# A helical minibinder on a response regulator

The surface this binder covers belongs to a response regulator transcription factor from unclassified Candidatus Bipolaricaulota. It is a patch of helices and loops beside the target's N-terminus, where nonpolar side chains are bordered by acidic ones. The 63-residue minibinder lays two helices across it. All structures and binding outcomes here come from a model, and none has been measured.

Target sequence: MKTIRVVLADDHTLVRRGLSSLLASDGFISVVGEAKDGRELAKKVKDLKPDIALVDISMPLLNGIDAMPKIRRLSPGTRVIILSMFSDDAYIAQAWEHGAWGYVLKDEAPEQLIEAICVVAAGEKCFPMDPVPVVARDPLSPREREVLQLLVEGKKNSEIASVMMRSLHTVRNHRARLMRKLGAHSAAELVQAAEEMGVVQFPRPKDSDEYTEDTASVQRKA

Starting binder: SPDERIVRIFGRAIRRMIERFIRRYKEIKSPEEKAEFAEYQLRRILRVLRYMLEMLREEARQR

Backbone model:
């Protein structure tokens, strides 16, 4: 039986297992690999060459938007569907501009994800609304975006160098340039800039006290 | 059965595409833009229909 081969990337283990089970139940979709972060996703896509990558927009180490250029280079035949909790027009437009084939809201019925997979497999794009045609240019280079995400995640320069497979000198240069371009002087300003640029996405917690006080590790390392 | 699932799932996707087409068609004021929109969207729907047919044919051959 011909199947649609899918790689699923989401950092939430329970969500990922539930989606994998749902997709396998149809008999014509095969989850051929899973990933917990954007770096693992790139490796899985390179190795497996799936028809479709289902990619959480908010992943550690390399977010879903910044993962797309790597996927396109490593497996040009793989079509990306972004999975997101966010219906913000800016995120949808950003996904479109970076070459996504679809954008599916995680809180929608599971049937809509399967339907999106089918439409994209047939060679058509599947977005919840028409994206806004123009997005303001990003002041940061792709490498600077990767460094910014890792900084906001609390990584030290040596850890960033290891993750990106770059020298420590190169990481320090990227960091200096992004700090200058953003005009950021504190960890809080860095986090805010990262969110505004779609490098990270932060859901609003039910209690705002949790949000403010529980970001201390990011603040210490920025 | 696999063939019935293919029909149900692709059928649902196509129905949503048609519903969106009808709704958006009504919102367009220029007759020229209506014609371009219809050609574009109907070609998309036809491509999804053709893909479903190919999957059904392949399922039948593997039985």
């Amino acid at each position: 039986m011909k199947t649609i081969r899918v790689v699923l990337a989401d950092d939430h283990t329970l969500v990922r297992r539930g989606l994998s089970s749902l997709l396998a139940s149809d008999g014509f979709i095969s989850v051929v690999g899973e990933a917990k972060d954007g770096r693992e996703l790139a490796k899985k896509v390179k190795d497996l060459k799936p028809d479709i990558a289902l990619v959480d927009i908010s992943m550690p180490l390399l977010n879903g938007i910044d993962a797309m250029p790597k996927i396109r280079r490593l497996s040009p035949g793989t079509r990306v569907i972004i999975l997101s909790m966010f219906s913000d027009d800016a995120y949808i437009a950003q996904a479109w501009e970076h070459g996504a084939w679809g954008y599916v809201l995680k809180d929608e019925a599971p049937e809509q994800l399967i339907e999106a997979i089918c439409v994209v497999a047939a060679g058509e794009k599947c977005f919840p609304m028409d994206p806004v045609p123009v997005v303001a240019r990003d002041p940061l280079s792709p490498r600077e975006r990767e460094v910014l995400q890792l900084l906001v995640e609390g990584k030290k320069n040596s850890e960033i160098a290891s993750v990106m497979m770059r020298s420590l000198h190169t990481v320090r240069n990227h960091r200096a340039r992004l700090m200058r371009k953003l005009g950021a002087h504190s960890a809080a300003e860095l986090v805010q800039a990262a969110e505004e640029m779609g490098v990270v996405q932060f859901p609003r917690p039910k209690d705002s006290d949790e949000y403010t006080e529980d970001t201390a590790s990011v603040q210490r390392k920025a | 059965s696999p063939d019935e699932r293919i029909v149900r799932i692709f059928g649902r996707a196509i129905r949503r595409m048609i519903e969106r087409f009808i709704r958006r068609y009504k919102e367009i004021k220029s007759p020229e833009e209506k014609a371009e929109f219809a050609e574009y969207q109907l070609r998309r729907i036809l491509r999804v229909l053709r893909y479903m047919l190919e999957m059904l044919r392949e399922e039948a051959r593997q039985r």

Binder helix 1 runs from the target's F28 past E115 toward D130, and helix 2 returns over E124 and A122 toward M1. Each variant is made from, and compared with, the incumbent, meaning the best design so far. Mutations are always in the binder.

## The target's N-terminus and the flanks of the patch

E58D/E59V changes the end of helix 2, where E58 rests against target K2 and E59 only grazes target M1. The variant's predicted binding outperforms the incumbent's, and both mutations are kept. D58 hydrogen-bonds to the K2 backbone, while V59 settles against M1. Valine plausibly suits a methionine neighbor better than glutamate does, but either mutation could be responsible.

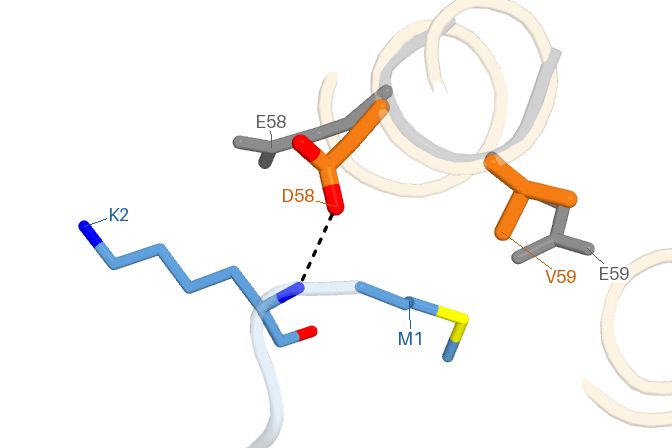
E58D/E59V beside target M1 and K2, with old side chains in gray, new ones in orange and target residues in blue. The close-ups each come from a single predicted structure, whose polar contacts are dashed; the text counts only contacts that most of the models share.

R20Q/Y51H replaces an arginine bonded to the target's F127 backbone and a tyrosine lying over target A121 and A122. The computed effect is unfavorable, so the incumbent stays. Q20 just brushes target P128, and H51 still meets both alanines. The cost could lie in the lost hydrogen bond, the smaller ring, or both.

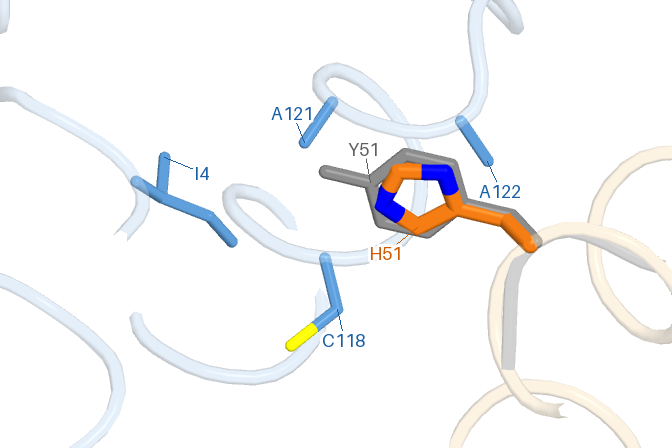
Y51H with target I4, C118, A121 and A122.

I6M alters a helix 1 residue that leans on target F28. In the model it seems to help, and it is carried forward. M6 stays on F28, while binder P2 gains target G27, I9 gains target E115, and F10 leaves F28. The flexible methionine may let the helix seat itself differently.

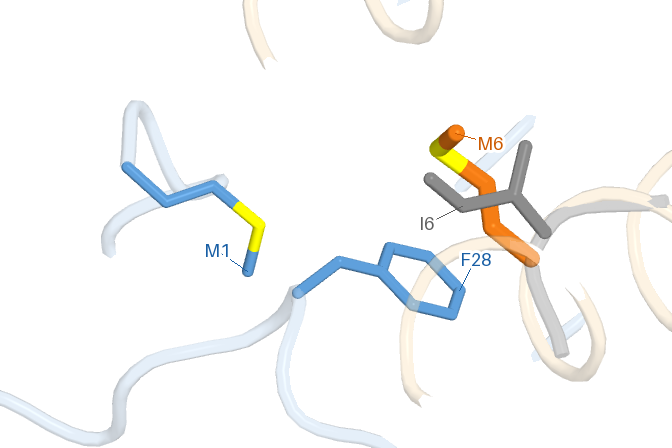
I6M with target M1 and F28.

Y51H now comes alone, again replacing the tyrosine over target A121 and A122. In the modelled complex it binds less favorably than the incumbent and is dropped. Histidine reaches the same alanines, but binder R5 and D58 lose their hydrogen bonds to the target backbone at S25 and K2. Tyrosine's larger, less polar ring probably covers these methyl groups better.

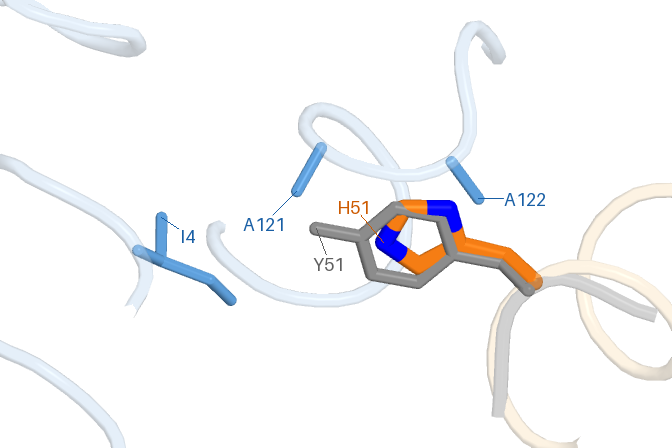
Y51H with target I4, A121 and A122.

## Along helix 1

R5K changes an arginine that lies against target D26 and hydrogen-bonds to the backbone of S25 and D26. Computationally, it binds comparably to the incumbent, and R5 stays. Lysine keeps the S25 bond and the packing against D26, so the bond to the D26 backbone appears dispensable.

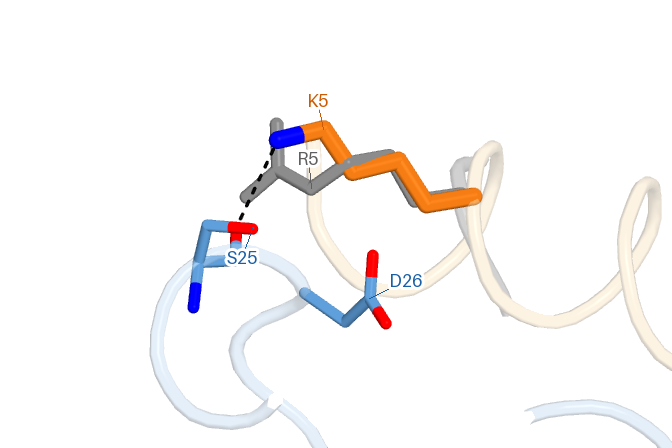
R5K with target S25 and D26.

R12Y/Y51K replaces an arginine salt-bridged to target E115, along with the tyrosine on the target's alanine pair. This binder is predicted to underperform the incumbent by a wide margin and is discarded. The model cannot place it reliably, so its contacts are unknown. Losing a charge pair and putting a charge over nonpolar surface are both plausible causes.

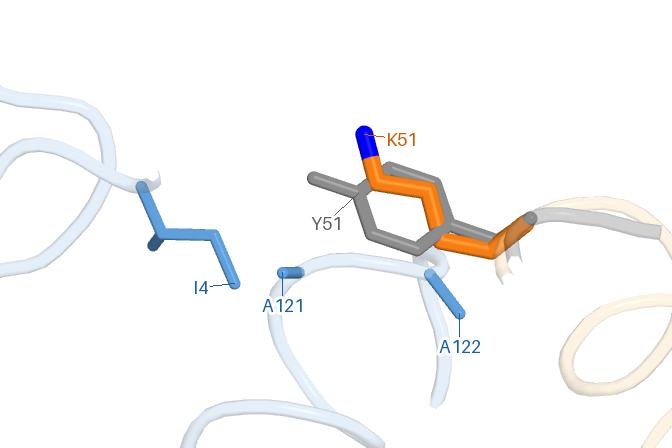
Y51K with target I4, A121 and A122.

I9R/F10R changes the middle of the interface, where I9 touches target D26, F28, I114 and E115, and F10 touches target C118. Predicted binding falls far below the incumbent's, and the pair is rejected. No dependable pose emerges. Two long, charged side chains would presumably be costly to bury here, even with acids nearby.

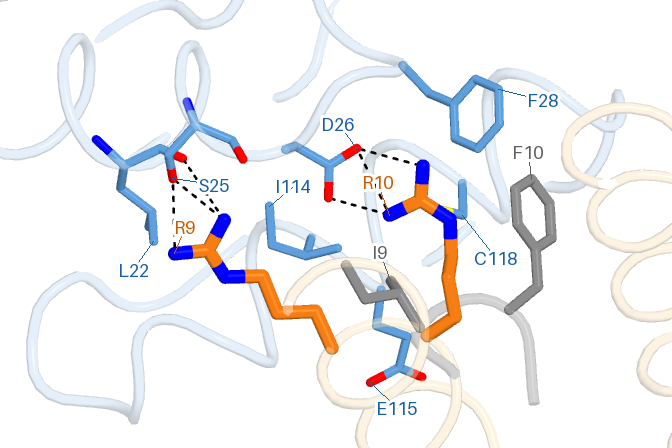
I9R/F10R with target residues including D26, F28, I114, E115 and C118.

In A13R/R20H, the old alanine sits against target E115, and the old arginine bonds to the target's F127 backbone, touches M129 and pairs with D130. The computed effect is strongly unfavorable, and neither mutation is kept. R13 reaches target V119, H20 finds no lasting partner, and binder R12 and R24 lose their salt bridges to E115 and D130. Bulk at position 13 may push the helix out of register, though R20H could contribute.

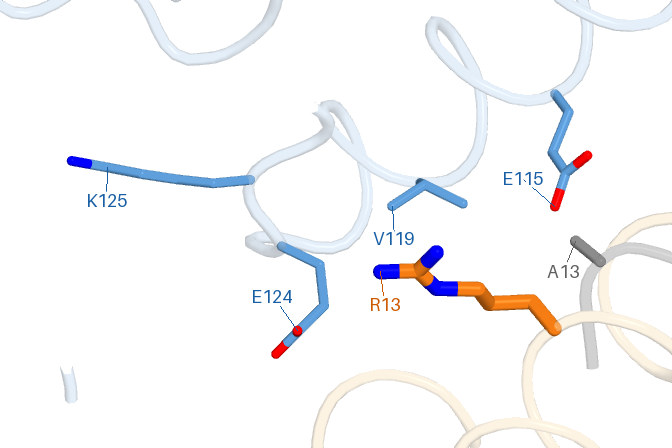
A13R with target E115, V119, E124 and K125.

I9T puts a smaller, more polar residue where isoleucine meets target D26, F28, I114 and E115. It seems to do nothing to predicted binding, so I9 stays. Threonine trades D26 for target C118 and holds the rest, perhaps because it shares isoleucine's branched shape.

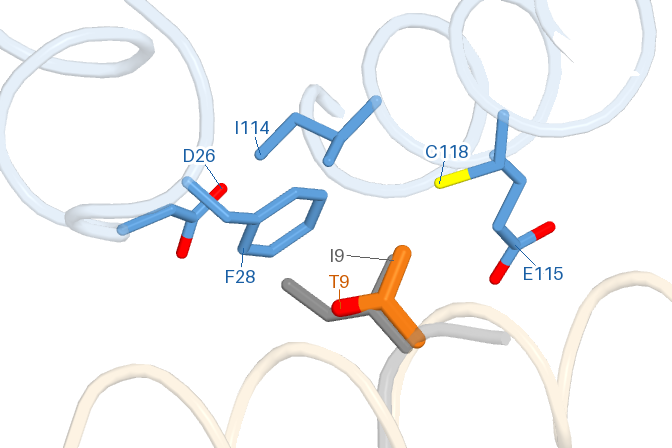
I9T with target D26, F28, I114, E115 and C118.

R20Q/F21A replaces the arginine engaging target F127, M129 and D130, plus a phenylalanine with no persistent target contact. The modelled variant binds more favorably and becomes the incumbent. Q20 only skims target F127 and P128, but binder M17 now meets target V119, and V48 meets target E124. Binder P2 loses target G27, and D58 loses its backbone bond. The helices may have resettled, although the contacts neither explain the gain clearly nor assign it to one mutation.

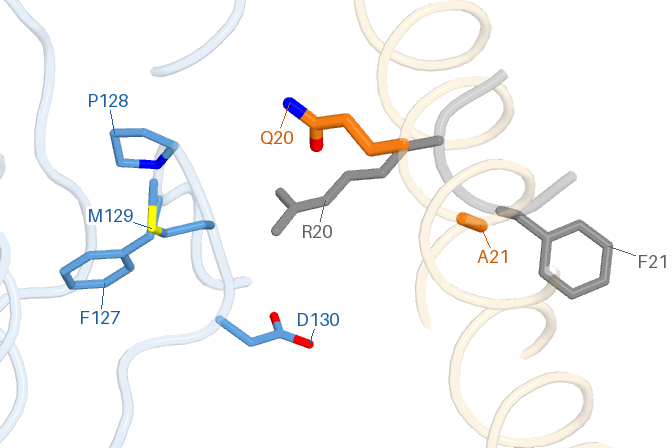
R20Q/F21A with target F127, P128, M129 and D130.

## The nonpolar center and the loop at target E124

I9T returns on this new background, where isoleucine touches target D26, F28 and I114. Computed binding is again comparable, and the incumbent stands. T9 retains F28 and I114, suggesting that these matter more to this position than D26 does.

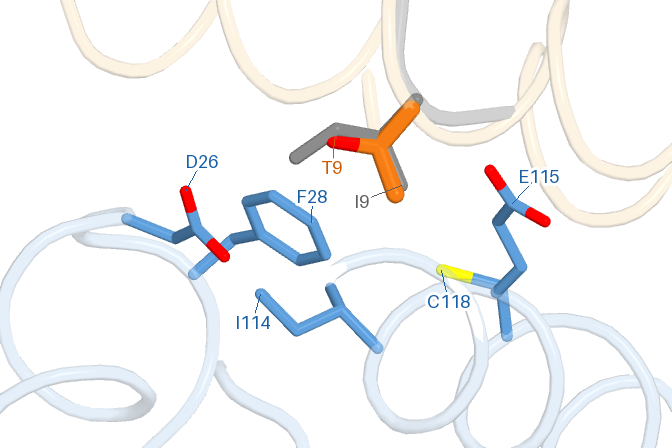
I9T among target D26, F28, I114, E115 and C118.

R12Y/R47Y replaces arginines that lie against, and form salt bridges with, target E115 and E124 respectively. The variant is predicted to underperform severely and is set aside, with no trustworthy pose to inspect. Tyrosine cannot supply the charge that complements these acids. Both variants containing R12Y fare very poorly, which casts suspicion on it without isolating it.

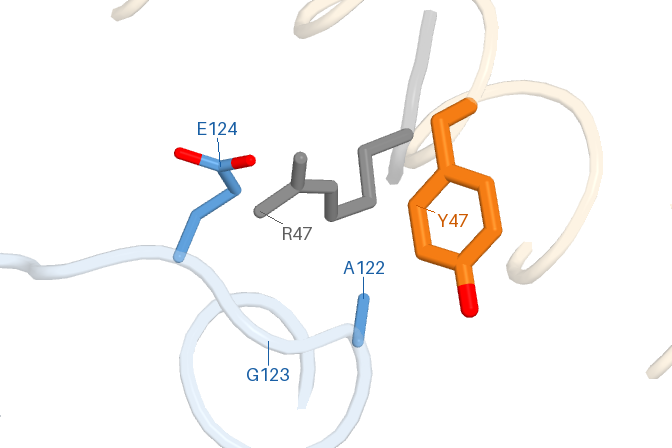
R47Y with target A122, G123 and E124.

M6I/I9V restores isoleucine where M6 meets target F28, and shortens the residue touching target D26, F28 and I114. Predicted binding parallels that of the incumbent, which is retained. I6 keeps F28, and V9 keeps F28 and I114, much as threonine does. Methionine's earlier advantage may therefore depend on its neighbors, or valine may offset its loss.

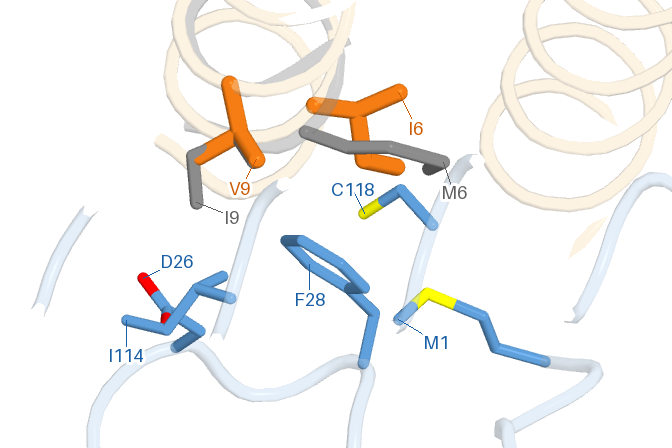
M6I/I9V with target M1, D26, F28, I114 and C118.

I9N/R44I changes that same central isoleucine and an arginine that pairs with target E124 and bonds to the target's K125 backbone. The predicted effect is highly unfavorable, and both mutations are dropped. The binder's placement is too uncertain to read contacts. Burying an amide near target F28 and I114 could be costly, as could giving up the arginine's hold on the loop.

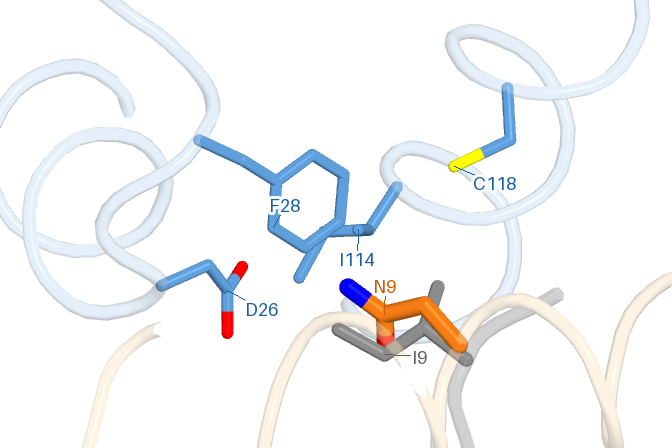
I9N, laid onto the earlier design's pose, with target D26, F28, I114 and C118.

## The binder's termini and the face of helix 2

P2V replaces a proline at the start of helix 1 that now has no stable contact with the target. The change seems to help in the model and is adopted. V2 nestles against target M1, G27 and F28, probably extending the nonpolar surface buried around binder M6.

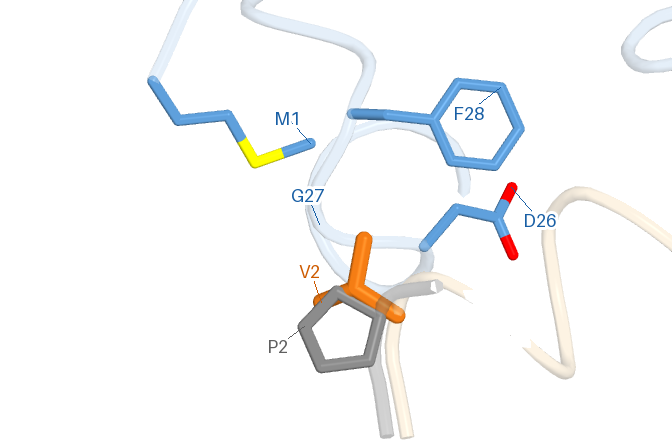
P2V with target M1, D26, G27 and F28.

V2L/V48K enlarges the valine on target M1, G27 and F28, and replaces another that sits against target V119, A122 and E124. The modelled variant binds far less favorably and is not kept. It has no well-defined pose. Lysine may be too long and too charged for the space beside V119 and A122, despite the nearby acid, but V2L cannot be excluded.

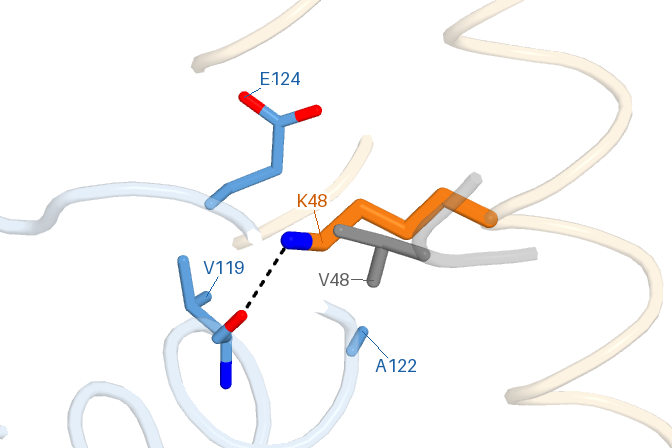
V48K with target V119, A122 and E124.

Q62A trims a glutamine that touches target M1 and hydrogen-bonds to its backbone. Computationally, the variant binds about as well as the incumbent, so Q62 remains. Alanine makes no lasting contact, and binder M17 loses target V119. A hydrogen bond near both chains' ends is likely exposed to water and worth little.

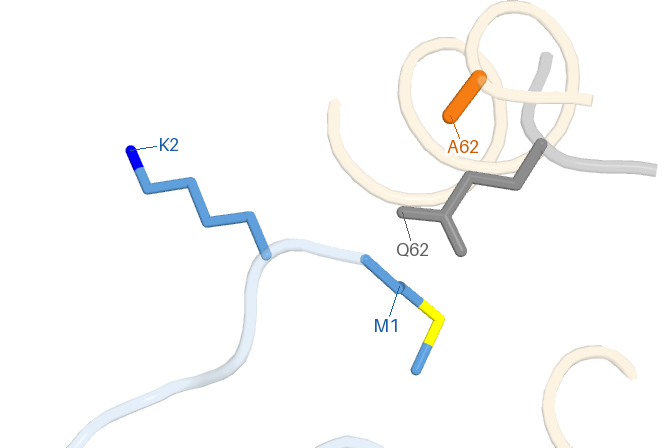
Q62A with target M1 and K2.

## The whole interface

The best design overall carries P2V/I6M/R20Q/F21A/E58D/E59V. It is predicted to bind far better than the starting binder, and the model places its interface with confidence.

Final binder: SVDERMVRIFGRAIRRMIEQAIRRYKEIKSPEEKAEFAEYQLRRILRVLRYMLEMLRDVARQR

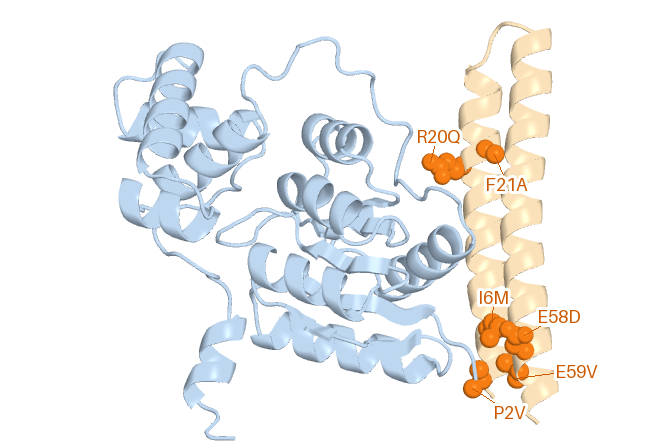
The final complex, with the target in pale blue, the binder in pale orange and side chains that differ from the start as orange spheres.

The predictions favor a continuous nonpolar face on the binder. V2, M6, I9 and M55 gather around target F28, with F10 on target C118, V48 on V119 and A122, and V59 on M1. Position 9 accepts a branched, uncharged residue, whether isoleucine, threonine or, alongside M6I, valine. Position 51 prefers tyrosine to histidine over the target's alanine pair.

Around that face, the favored designs keep arginines opposite the target's acids: R12 and R16 at E115, R44 and R47 at E124, and R24 at D130. Positions 5 and 62 are more forgiving, and position 20 can take glutamine alongside F21A. The predictions argue against charge at 9, 10, 48 or 51, asparagine at 9, bulk at 13, and removing the arginines at 12, 44 or 47, though each of these warnings rests on paired mutations.